Client: The target is a DUF302 domain-containing protein from bacteria, and the binder is a nanobody.
Target sequence: MRPEDCPRGPQKGTSLFYIVESSKSFYEACFDLDPVIQRLGFVILHTYDFSEILSRKGIGLDEECQVFEICNYRYAEKMLATDMQLSLTMPWRISIFTENGATKISLARPSTMLAELGENAELSRIASEIEAKMVMIVDETR
Starting nanobody, numbered sequentially along the chain: QVQLVETGGGLVQPGGSLRLSCTASGFIFDENWMTWYRQAPGKQRELVAVITGDTKKTNYTDSVRGRFTISRDNTKNMVYLQMNSLKPEDTAVYYCNVYLSSSWGQGTQVTVSS

Modelled complex:
């Protein structure tokens, strides 16, 4: 099968991730992301500049990578009230990185991360709501 | 708590230069991106420049690229903005900040007029 016979469309990540390409520069995307996160009801708890983190240890990374740990306190309260081991699935993460000259904006899907915890309709609903909002954050920042 | 003090503004003729300074405290300085913003009367505050914590990378808004240089001294918790070839449209109050902070200093006024 030839490569051009594969389906074409916006690159989404694996079932674990949602990944889109942006025409913005890495820094422009990083600065545009913050107000979108806040408008959709999330806060940024912490960020990681992995290019700088690795550089400080003498490890070169030719690409940019900024990871954002985000939280919605109502969703967090509901998840932890259900099962404290869900703390291992939080906070939720968005990553902006460069790859071959392109800026990518991505998220780790809560729905996939929670699939291993059995059938709980309320958790599935919460995970889907969080993921839908995270997709909106990524799409509005792109 | 984040505290930022900007200095170095003034009145300057078109084509002139100014160097702004910012003293920052209340956070781990060398682990954070530092920024300069400006706000002209009646306009929204806009990003001007950014520098990474390890000082190795910088970026600028297009209107100042090649004219302004951001730098920092991590031993003194200071960030600077060297502004050359100033134009009347650079007239604004200039603010430094740490990336993602909602706390602002008083800023420093830069006025470019003949």
């Amino acid at each position: 099968m030839r490569p051009e016979d594969c389906p074409r469309g916006p690159q989404k990540g694996t079932s674990l991730f949602y990944i889109v390409e942006s025409s913005k520069s890495f820094y422009e995307a990083c600065f545009d992301l913050d107000p979108v996160i806040q408008r959709l009801g999330f806060v940024i708890l912490h960020t990681y500049d992995f290019s700088e983190i690795l550089s400080r240890k003498g490890i070169g990374l030719d690409e940019e990578c900024q990871v954002f740990e985000i939280c919605n306190y109502r969703y967090a309260e509901k998840m932890l009230a259900t099962d404290m081991q869900l703390s291992l699935t939080m906070p939720w993460r968005i990553s902006i990185f460069t790859e071959n000259g392109a800026t990518k904006i991505s998220l780790a899907r809560p729905s996939t991360m929670l699939a291993e915890l059995g059938e709980n309709a309320e958790l599935s609903r919460i995970a889907s709501e969080i993921e839908a909002k995270m997709v909106m954050i990524v799409d509005e920042t792109r | 708590q984040v505290q930022l003090v900007e200095t170095g503004g003034g009145l300057v003729q078109p084509g002139g230069s100014l160097r702004l300074s910012c003293t920052a405290s209340g956070f781990i300085f060398d682990e954070n991106w530092m920024t300069w913003y400006r706000q002209a009367p009646g306009k929204q505050r806009e990003l001007v420049a950014v520098i990474t914590g390890d000082t190795k990378k910088t970026n600028y808004t297009d209107s100042v690229r090649g004219r302004f240089t951001i730098s920092r001294d991590n031993t003194k918790n200071m960030v600077y903005l060297q502004m050359n070839s100033l134009k009347p449209e650079d007239t604004a109050v200039y603010y430094c900040n740490v990336y993602l902070s909602s706390s602002w200093g008083q800023g420093t006024q830069v006025t470019v007029s003949s």
No binding has been measured; the structures and the effects discussed here both come from a structure prediction model. With the starting design as the reference, what does Asn59Tyr do in CDR2?

Consultant: Asn59Tyr is predicted to boost binding, so it becomes part of the reference. The binder's Asn59 rests against the target's Tyr27. Tyr59 keeps that contact, extends onto the target's Glu28 and hydrogen-bonds to it. A likely reason is that tyrosine offers a larger, aromatic surface to Tyr27 while still having a polar group for Glu28.

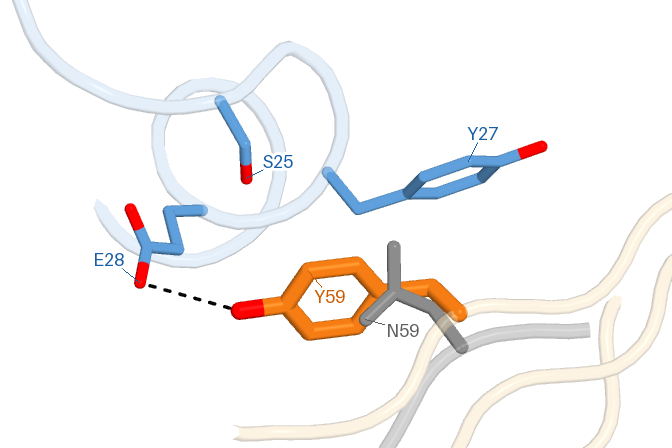
Asn59Tyr in close-up, with the old side chain in gray, the new one in orange and target residues Ser25, Tyr27 and Glu28 in blue. Dashes in these pictures mark polar contacts in a single prediction; only those that persist from model to model count as bonds in the text.

Client: Also in CDR2, how does Thr52Arg compare with that reference?

Consultant: This mutation is predicted to be helpful, and the reference now carries Arg52 alongside Tyr59. The binder's Thr52 only grazes the target's Tyr27, Asp49 and Glu52. Arg52 forms salt bridges with Asp49 and Glu64, hydrogen-bonds to Tyr27, and lies against Tyr27 and Glu52. The surroundings shift too: the binder's Thr55 gains hydrogen bonds to Glu52, while Asp30 loses its backbone hydrogen bond to the target's Arg56. The gain probably comes from placing a positive charge among acidic target residues.

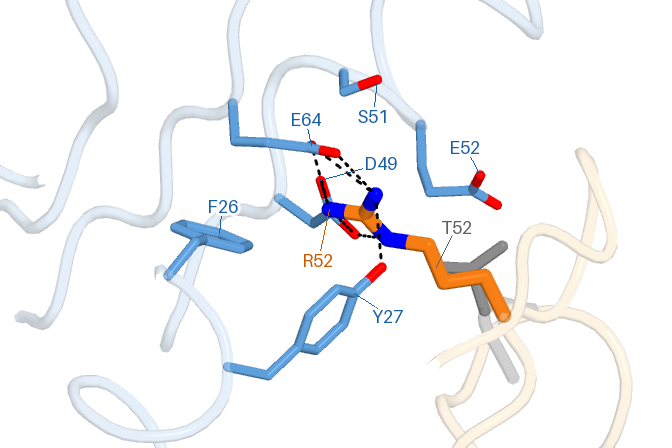
Thr52Arg in close-up, with target residues Phe26, Tyr27, Asp49, Ser51, Glu52 and Glu64.

Client: Next to it sits a glycine. What happens with Gly53Leu?

Consultant: Gly53Leu is predicted to diminish binding, and the reference stays as it was. Gly53 makes only slight contact with the target's Glu52. Leu53 does little more, brushing Glu52 and Arg56 without settling on either. Both of those target residues are charged, so a greasy side chain probably finds nothing there to repay its added bulk.

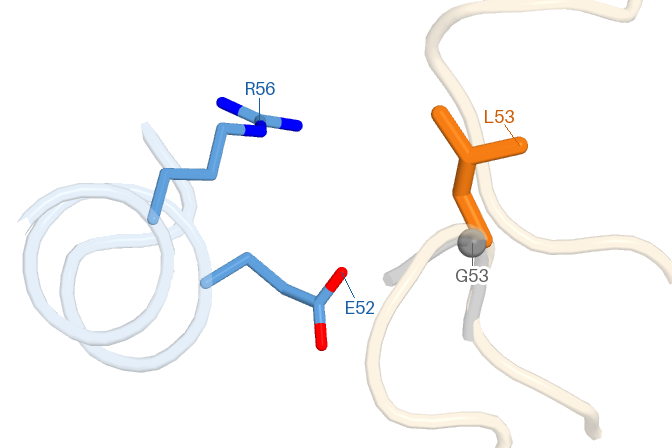
Gly53Leu in close-up, with target residues Glu52 and Arg56.

Client: Back at position 52, what about Arg52His?

Consultant: Predicted binding drops with histidine, so Arg52 remains in the reference. His52 still has plenty of contact: it hydrogen-bonds to the target's Tyr27, Asp49 and Glu52, and packs against Tyr27 and Glu52. What disappears is the pair of salt bridges to Asp49 and Glu64. Histidine is shorter than arginine and mostly uncharged at neutral pH, which may be why its hydrogen bonds do not make up the difference.

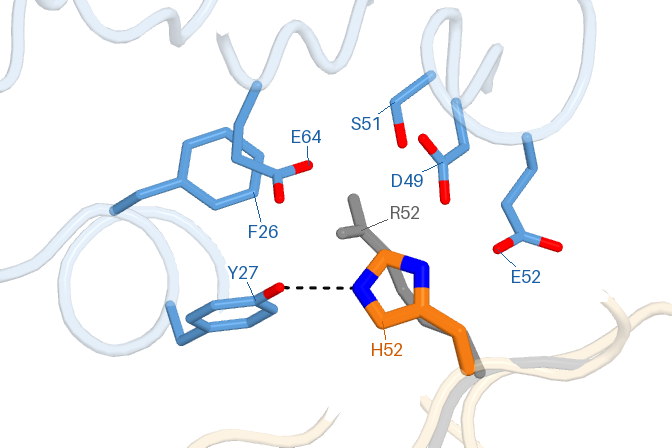
Arg52His in close-up, with target residues Phe26, Tyr27, Asp49, Ser51, Glu52 and Glu64.

Client: Moving to CDR3, how does Tyr99Glu fare?

Consultant: Tyr99Glu is predicted to be harmful, and the reference keeps its tyrosine. There, Tyr99 hydrogen-bonds to the backbone of the target's Cys30 and packs against Cys30, Phe31 and Phe68. With Glu99 the nanobody is modelled in a different pose, where the new side chain forms a salt bridge with the target's Lys133. A negative charge probably suits the original, largely nonpolar site poorly. Because the whole pose moves, though, the two sets of contacts cannot be compared one for one.

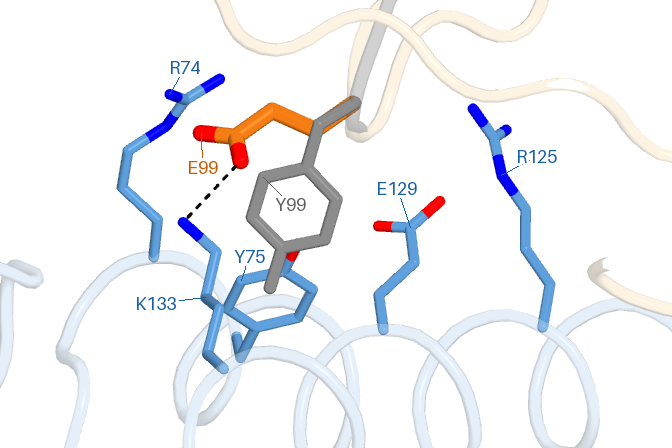
Tyr99Glu in close-up, the old binder laid onto the new pose, with target residues Arg74, Tyr75, Arg125, Glu129 and Lys133.

Client: Would an uncharged, flexible side chain behave differently there, as in Tyr99Met?

Consultant: Tyr99Met is predicted to diminish binding by a large margin, leaving the reference unchanged. Met99 still packs on the target's Phe31 and Phe68, but it loses both the hydrogen bond to Cys30's backbone and the packing on Cys30. The binder's Tyr59 picks up contacts with the target's Ser25 and a hydrogen bond to Glu28, evidently without making up the loss. Methionine is greasy enough for the phenylalanines, but it lacks tyrosine's hydroxyl and aromatic ring.

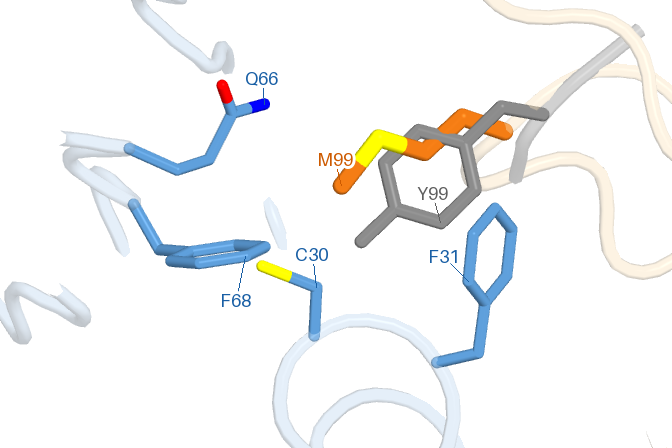
Tyr99Met in close-up, with target residues Cys30, Phe31, Gln66 and Phe68.

Client: And a purely greasy side chain at position 52, Arg52Ile?

Consultant: That mutation is predicted to be severely harmful, and Arg52 stays. The model does not settle on a reliable placement for this design, so there are no new contacts to set against arginine's salt bridges to the target's Asp49 and Glu64. The plainest inference is that isoleucine has no charge or polar group to offer those acids.

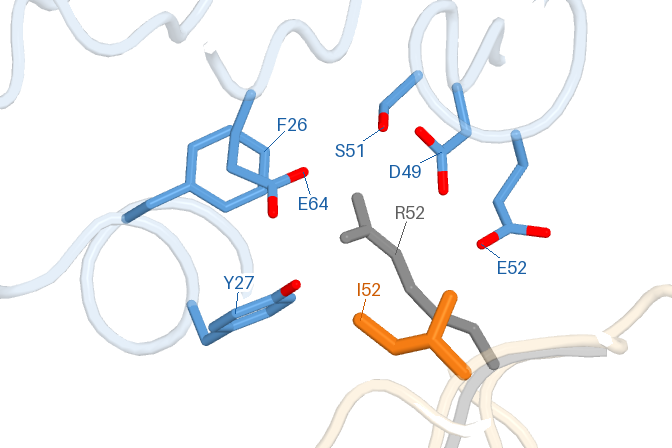
Arg52Ile in close-up, with target residues Phe26, Tyr27, Asp49, Ser51, Glu52 and Glu64.

Client: Further along CDR2, what does Asp54Phe do?

Consultant: Asp54Phe is predicted to be helpful, and the reference now has Phe54 together with Arg52 and Tyr59. Asp54 hydrogen-bonds to the target's Ser55 and lies against Arg56, but its negative charge sits close to that of the target's Glu52. Phe54 packs on Ser55 and Arg56, and the backbone hydrogen bond from position 54 to Glu52 survives the change. Relief from the clash of like charges is a reasonable explanation. The binder's Asp30 also regains its backbone hydrogen bond to Arg56, while Trp33 loses its packing on the target's Gln66.

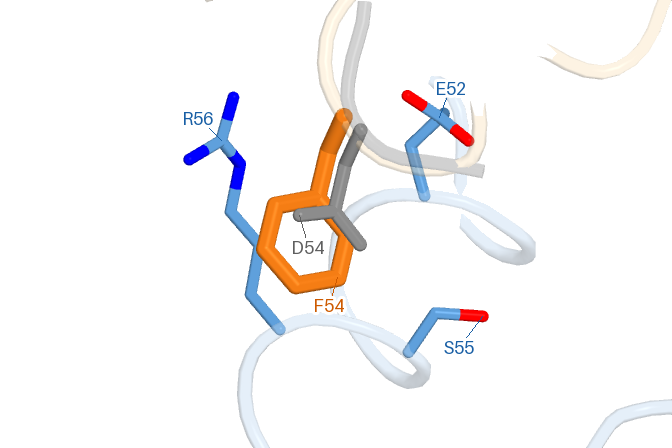
Asp54Phe in close-up, with target residues Glu52, Ser55 and Arg56.

Client: Position 59 already has one aromatic residue. How does Tyr59Trp compare?

Consultant: Tyr59Trp is predicted to be harmless, with no real gain, so the reference keeps Tyr59. In the current reference, Tyr59 packs on the target's Tyr27. Trp59 does the same and also reaches Glu28. Both are large aromatic residues, which probably explains why they come out as near equals; the extra contact with Glu28 adds nothing noticeable.

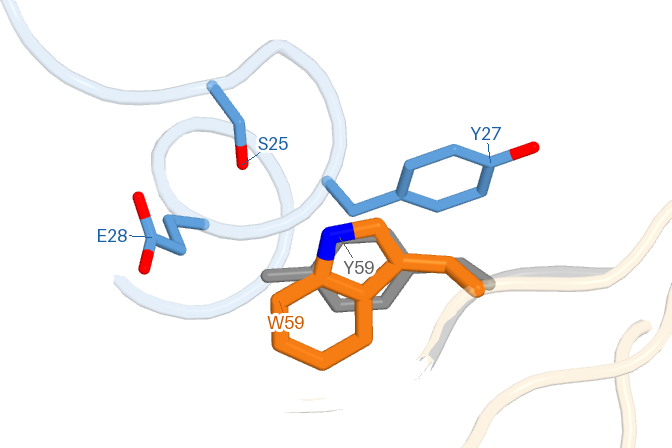
Tyr59Trp in close-up, with target residues Ser25, Tyr27 and Glu28.

Client: In CDR3 again, what about Tyr99Asp?

Consultant: Predicted binding falls sharply with Tyr99Asp, and the reference stands. Tyr99 hydrogen-bonds to the backbone of the target's Cys30 and packs on Cys30 and Phe31. Asp99 merely skims Phe31 and Gln66. New packing by the binder's Trp33 on Gln66 and by Leu100 on Phe68 does not rescue the design. A short, charged side chain is probably a poor partner for the aromatic Phe31.

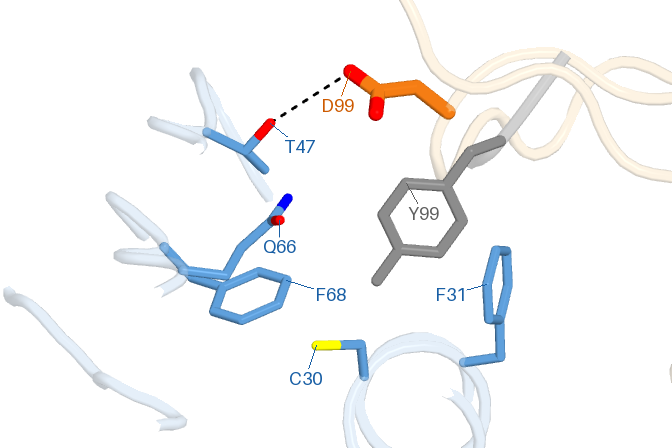
Tyr99Asp in close-up, with target residues Cys30, Phe31, Thr47, Gln66 and Phe68.

Client: What does the conservative CDR1 mutation Asp30Glu do?

Consultant: Asp30Glu is predicted to leave binding about where it was, and the reference keeps Asp30. The backbone of Asp30 hydrogen-bonds to the target's Arg56, whereas Glu30 only grazes that residue. Since losing the bond costs so little, it probably contributes little. Both side chains also carry the same negative charge near the positively charged arginine.

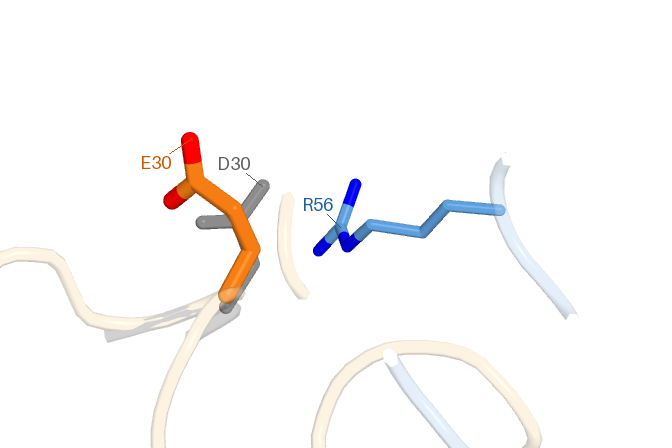
Asp30Glu in close-up, with target residue Arg56.

Client: Next to Tyr99 in CDR3 is a leucine. How does Leu100Tyr do?

Consultant: Leu100Tyr is predicted to be strongly harmful, so Leu100 remains. Leucine packs on the target's Asp34 and Ile44; Tyr100 keeps only the contact with Ile44. The larger, more polar side chain may simply fit this spot less well, but one lost contact does not fully account for so large a drop.

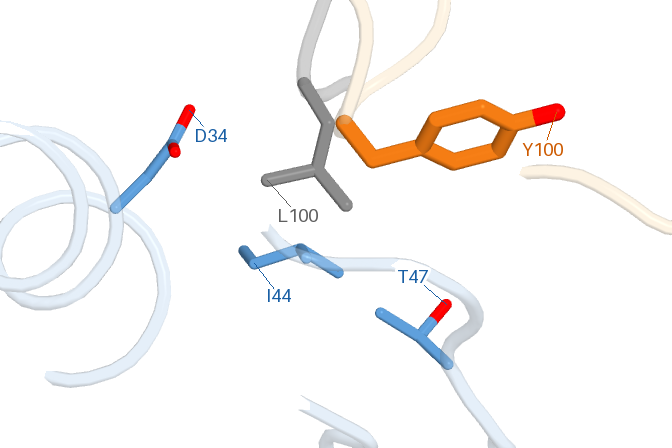
Leu100Tyr in close-up, with target residues Asp34, Ile44 and Thr47.

Client: Does position 59 need an aromatic ring at all? What about Tyr59Ile?

Consultant: Apparently not: Tyr59Ile is predicted to be harmless, though no improvement, and the reference is unchanged. Ile59 still packs on the target's Tyr27, as Tyr59 does. Nearby, the binder's Tyr37 loses its contact with the target's Phe31, and Val50 loses its contact with Tyr27. A bulky nonpolar surface against Tyr27 is probably enough at this position.

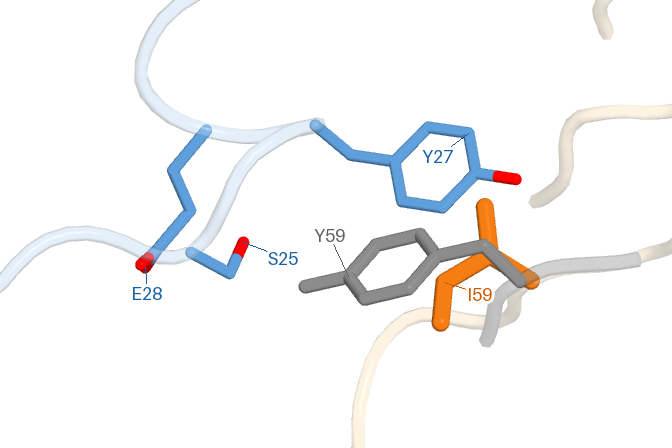
Tyr59Ile in close-up, with target residues Ser25, Tyr27 and Glu28.

Client: At position 99, how about a small greasy residue, Tyr99Val?

Consultant: A large loss of binding is predicted for Tyr99Val, and Tyr99 stays in the reference. Val99 makes no lasting contact with the target, so the hydrogen bond to Cys30's backbone and the packing on Cys30 and Phe31 all go. The binder's Trp33, Thr35 and Val50 also lose their packing on Phe31. Valine is probably too small to fill tyrosine's place.

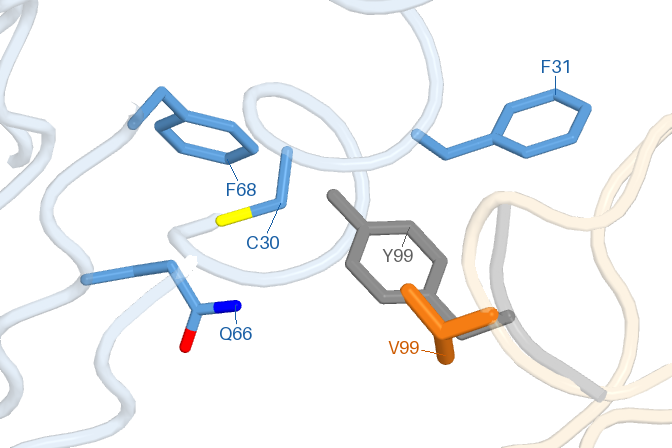
Tyr99Val in close-up, with target residues Cys30, Phe31, Gln66 and Phe68.

Client: And a somewhat larger one, Tyr99Leu?

Consultant: Tyr99Leu is also predicted to be very harmful, and it is not carried forward. Leu99 does pack on the target's Phe31, but it gives up both the packing on Cys30 and the hydrogen bond to its backbone. The binder's Leu100 gains a contact with the target's Thr47, which does not compensate. As with methionine, greasy contact with Phe31 seems insufficient without tyrosine's polar group.

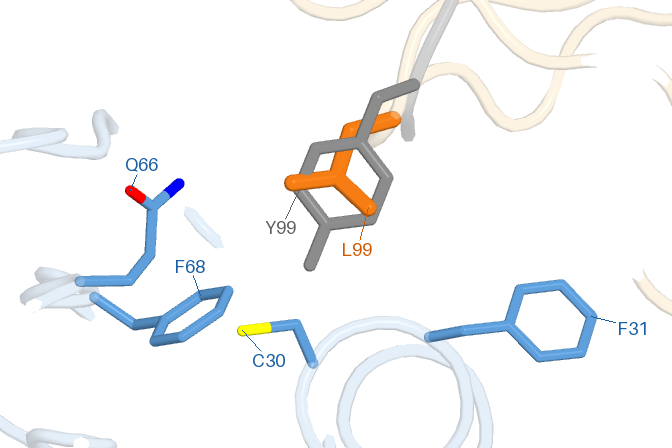
Tyr99Leu in close-up, with target residues Cys30, Phe31, Gln66 and Phe68.

Client: Now that Phe54 is in place, what does returning position 52 to threonine do, as Arg52Thr?

Consultant: Arg52Thr is predicted to diminish binding, so the reference retains arginine. In this context Arg52 forms salt bridges with the target's Asp49 and Glu64 and packs on Glu52. Thr52 instead packs on Tyr27 and hydrogen-bonds to Glu52. The binder's Lys57 and Tyr59 gain hydrogen bonds to the target's Ser51 and Glu28, but Gly53 loses its backbone bond to Glu52. The missing positive charge is again the likeliest cause.

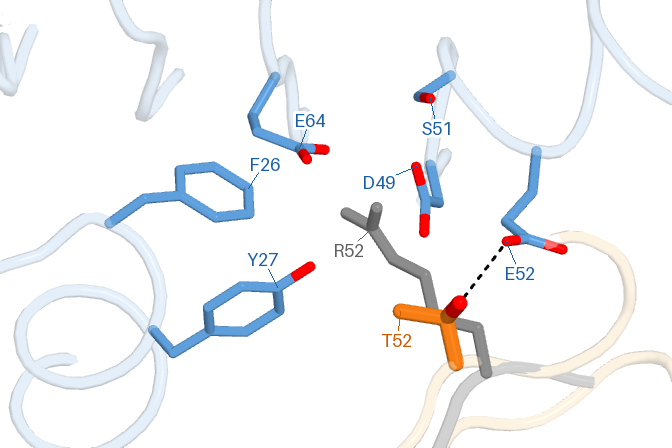
Arg52Thr in close-up, with target residues Phe26, Tyr27, Asp49, Ser51, Glu52 and Glu64.

Client: Does a hydroxyl group matter at position 54? Take Phe54Tyr.

Consultant: Phe54Tyr is predicted to be harmless and brings no clear gain, so Phe54 stays. The contacts match: either residue packs on the target's Ser55 and Arg56 and keeps the backbone hydrogen bond to Glu52. The two side chains are similar in size and both aromatic, and the added hydroxyl finds no new partner.

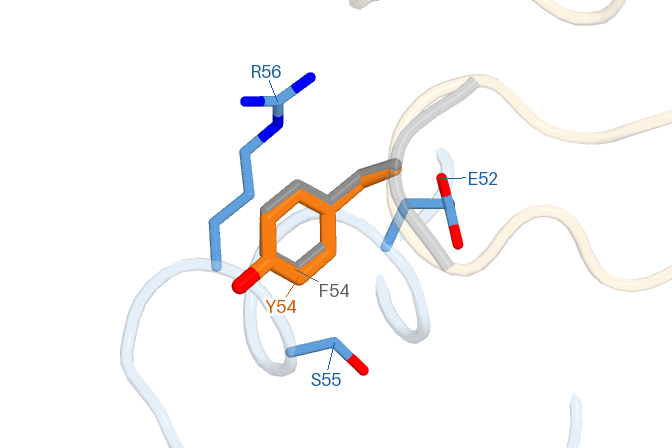
Phe54Tyr in close-up, with target residues Glu52, Ser55 and Arg56.

Client: In CDR1, what does the larger side chain of Thr35Tyr do?

Consultant: Thr35Tyr is predicted to be harmful, and the reference keeps Thr35. Taken alone, the new residue looks productive: Thr35 packs only on the target's Phe31, while Tyr35 also packs on Tyr27 and hydrogen-bonds to its backbone. Around it, however, the binder's Trp33 and Leu47 lose their packing on Phe31, and Asp30 loses its backbone bond to Arg56. The added bulk probably disturbs neighbors that are already well placed.

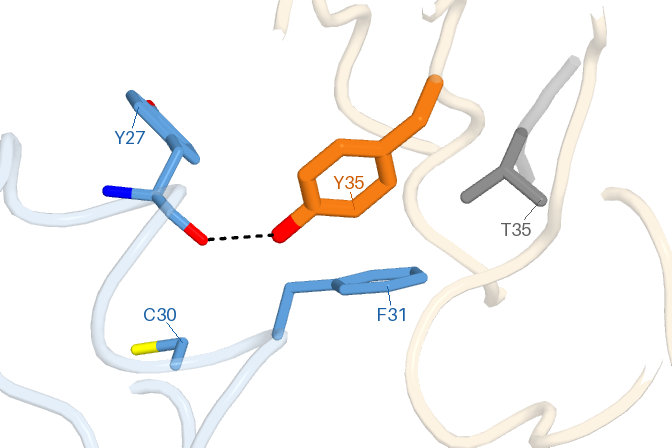
Thr35Tyr in close-up, with target residues Tyr27, Cys30 and Phe31.

Client: Which design is the best overall, and how does it compare with the start?

Consultant: The best is the reference carrying Asn59Tyr/Thr52Arg/Asp54Phe, and its predicted binding is far better than the starting design's.
Final nanobody: QVQLVETGGGLVQPGGSLRLSCTASGFIFDENWMTWYRQAPGKQRELVAVIRGFTKKTYYTDSVRGRFTISRDNTKNMVYLQMNSLKPEDTAVYYCNVYLSSSWGQGTQVTVSS

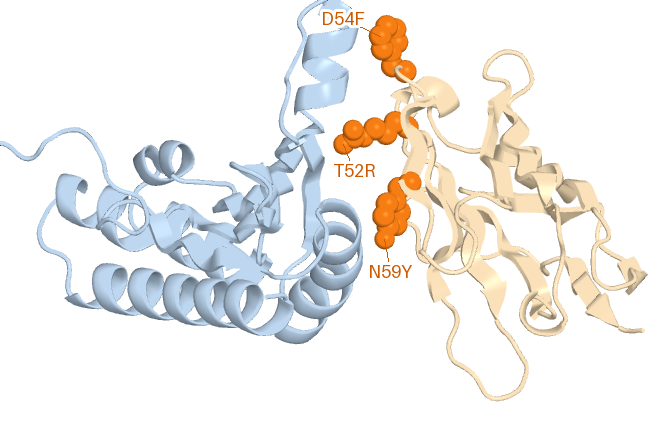
The whole final complex, with the target in pale blue, the binder in pale orange and the side chains that differ from the start as orange spheres.

Client: What, then, does this target want from a binder?

Consultant: The predictions favor a binder that matches two kinds of surface. Around the target's Cys30 and Phe31, position 99 calls for tyrosine: acidic and greasy replacements alike are predicted to be harmful, so neither its ring nor its hydrogen bond to Cys30's backbone looks dispensable. Beside it, leucine at 100 is favored over tyrosine against Ile44 and Asp34.

Near the target's acidic Asp49 and Glu64, position 52 favors a long, positively charged side chain; histidine, threonine and isoleucine all fall short. Position 54, close to Glu52, is better served by an aromatic residue than by a negative charge, with phenylalanine and tyrosine about equal. Position 59 wants a bulky side chain against Tyr27, and tyrosine, tryptophan and isoleucine all serve.

The predictions advise against leucine at 53 and tyrosine at 35, while position 30 tolerates either acid. Trp33, Leu47, Val50 and Lys57 also touch the target but are never varied here, so their contacts are a reason to keep them, not proof that they matter.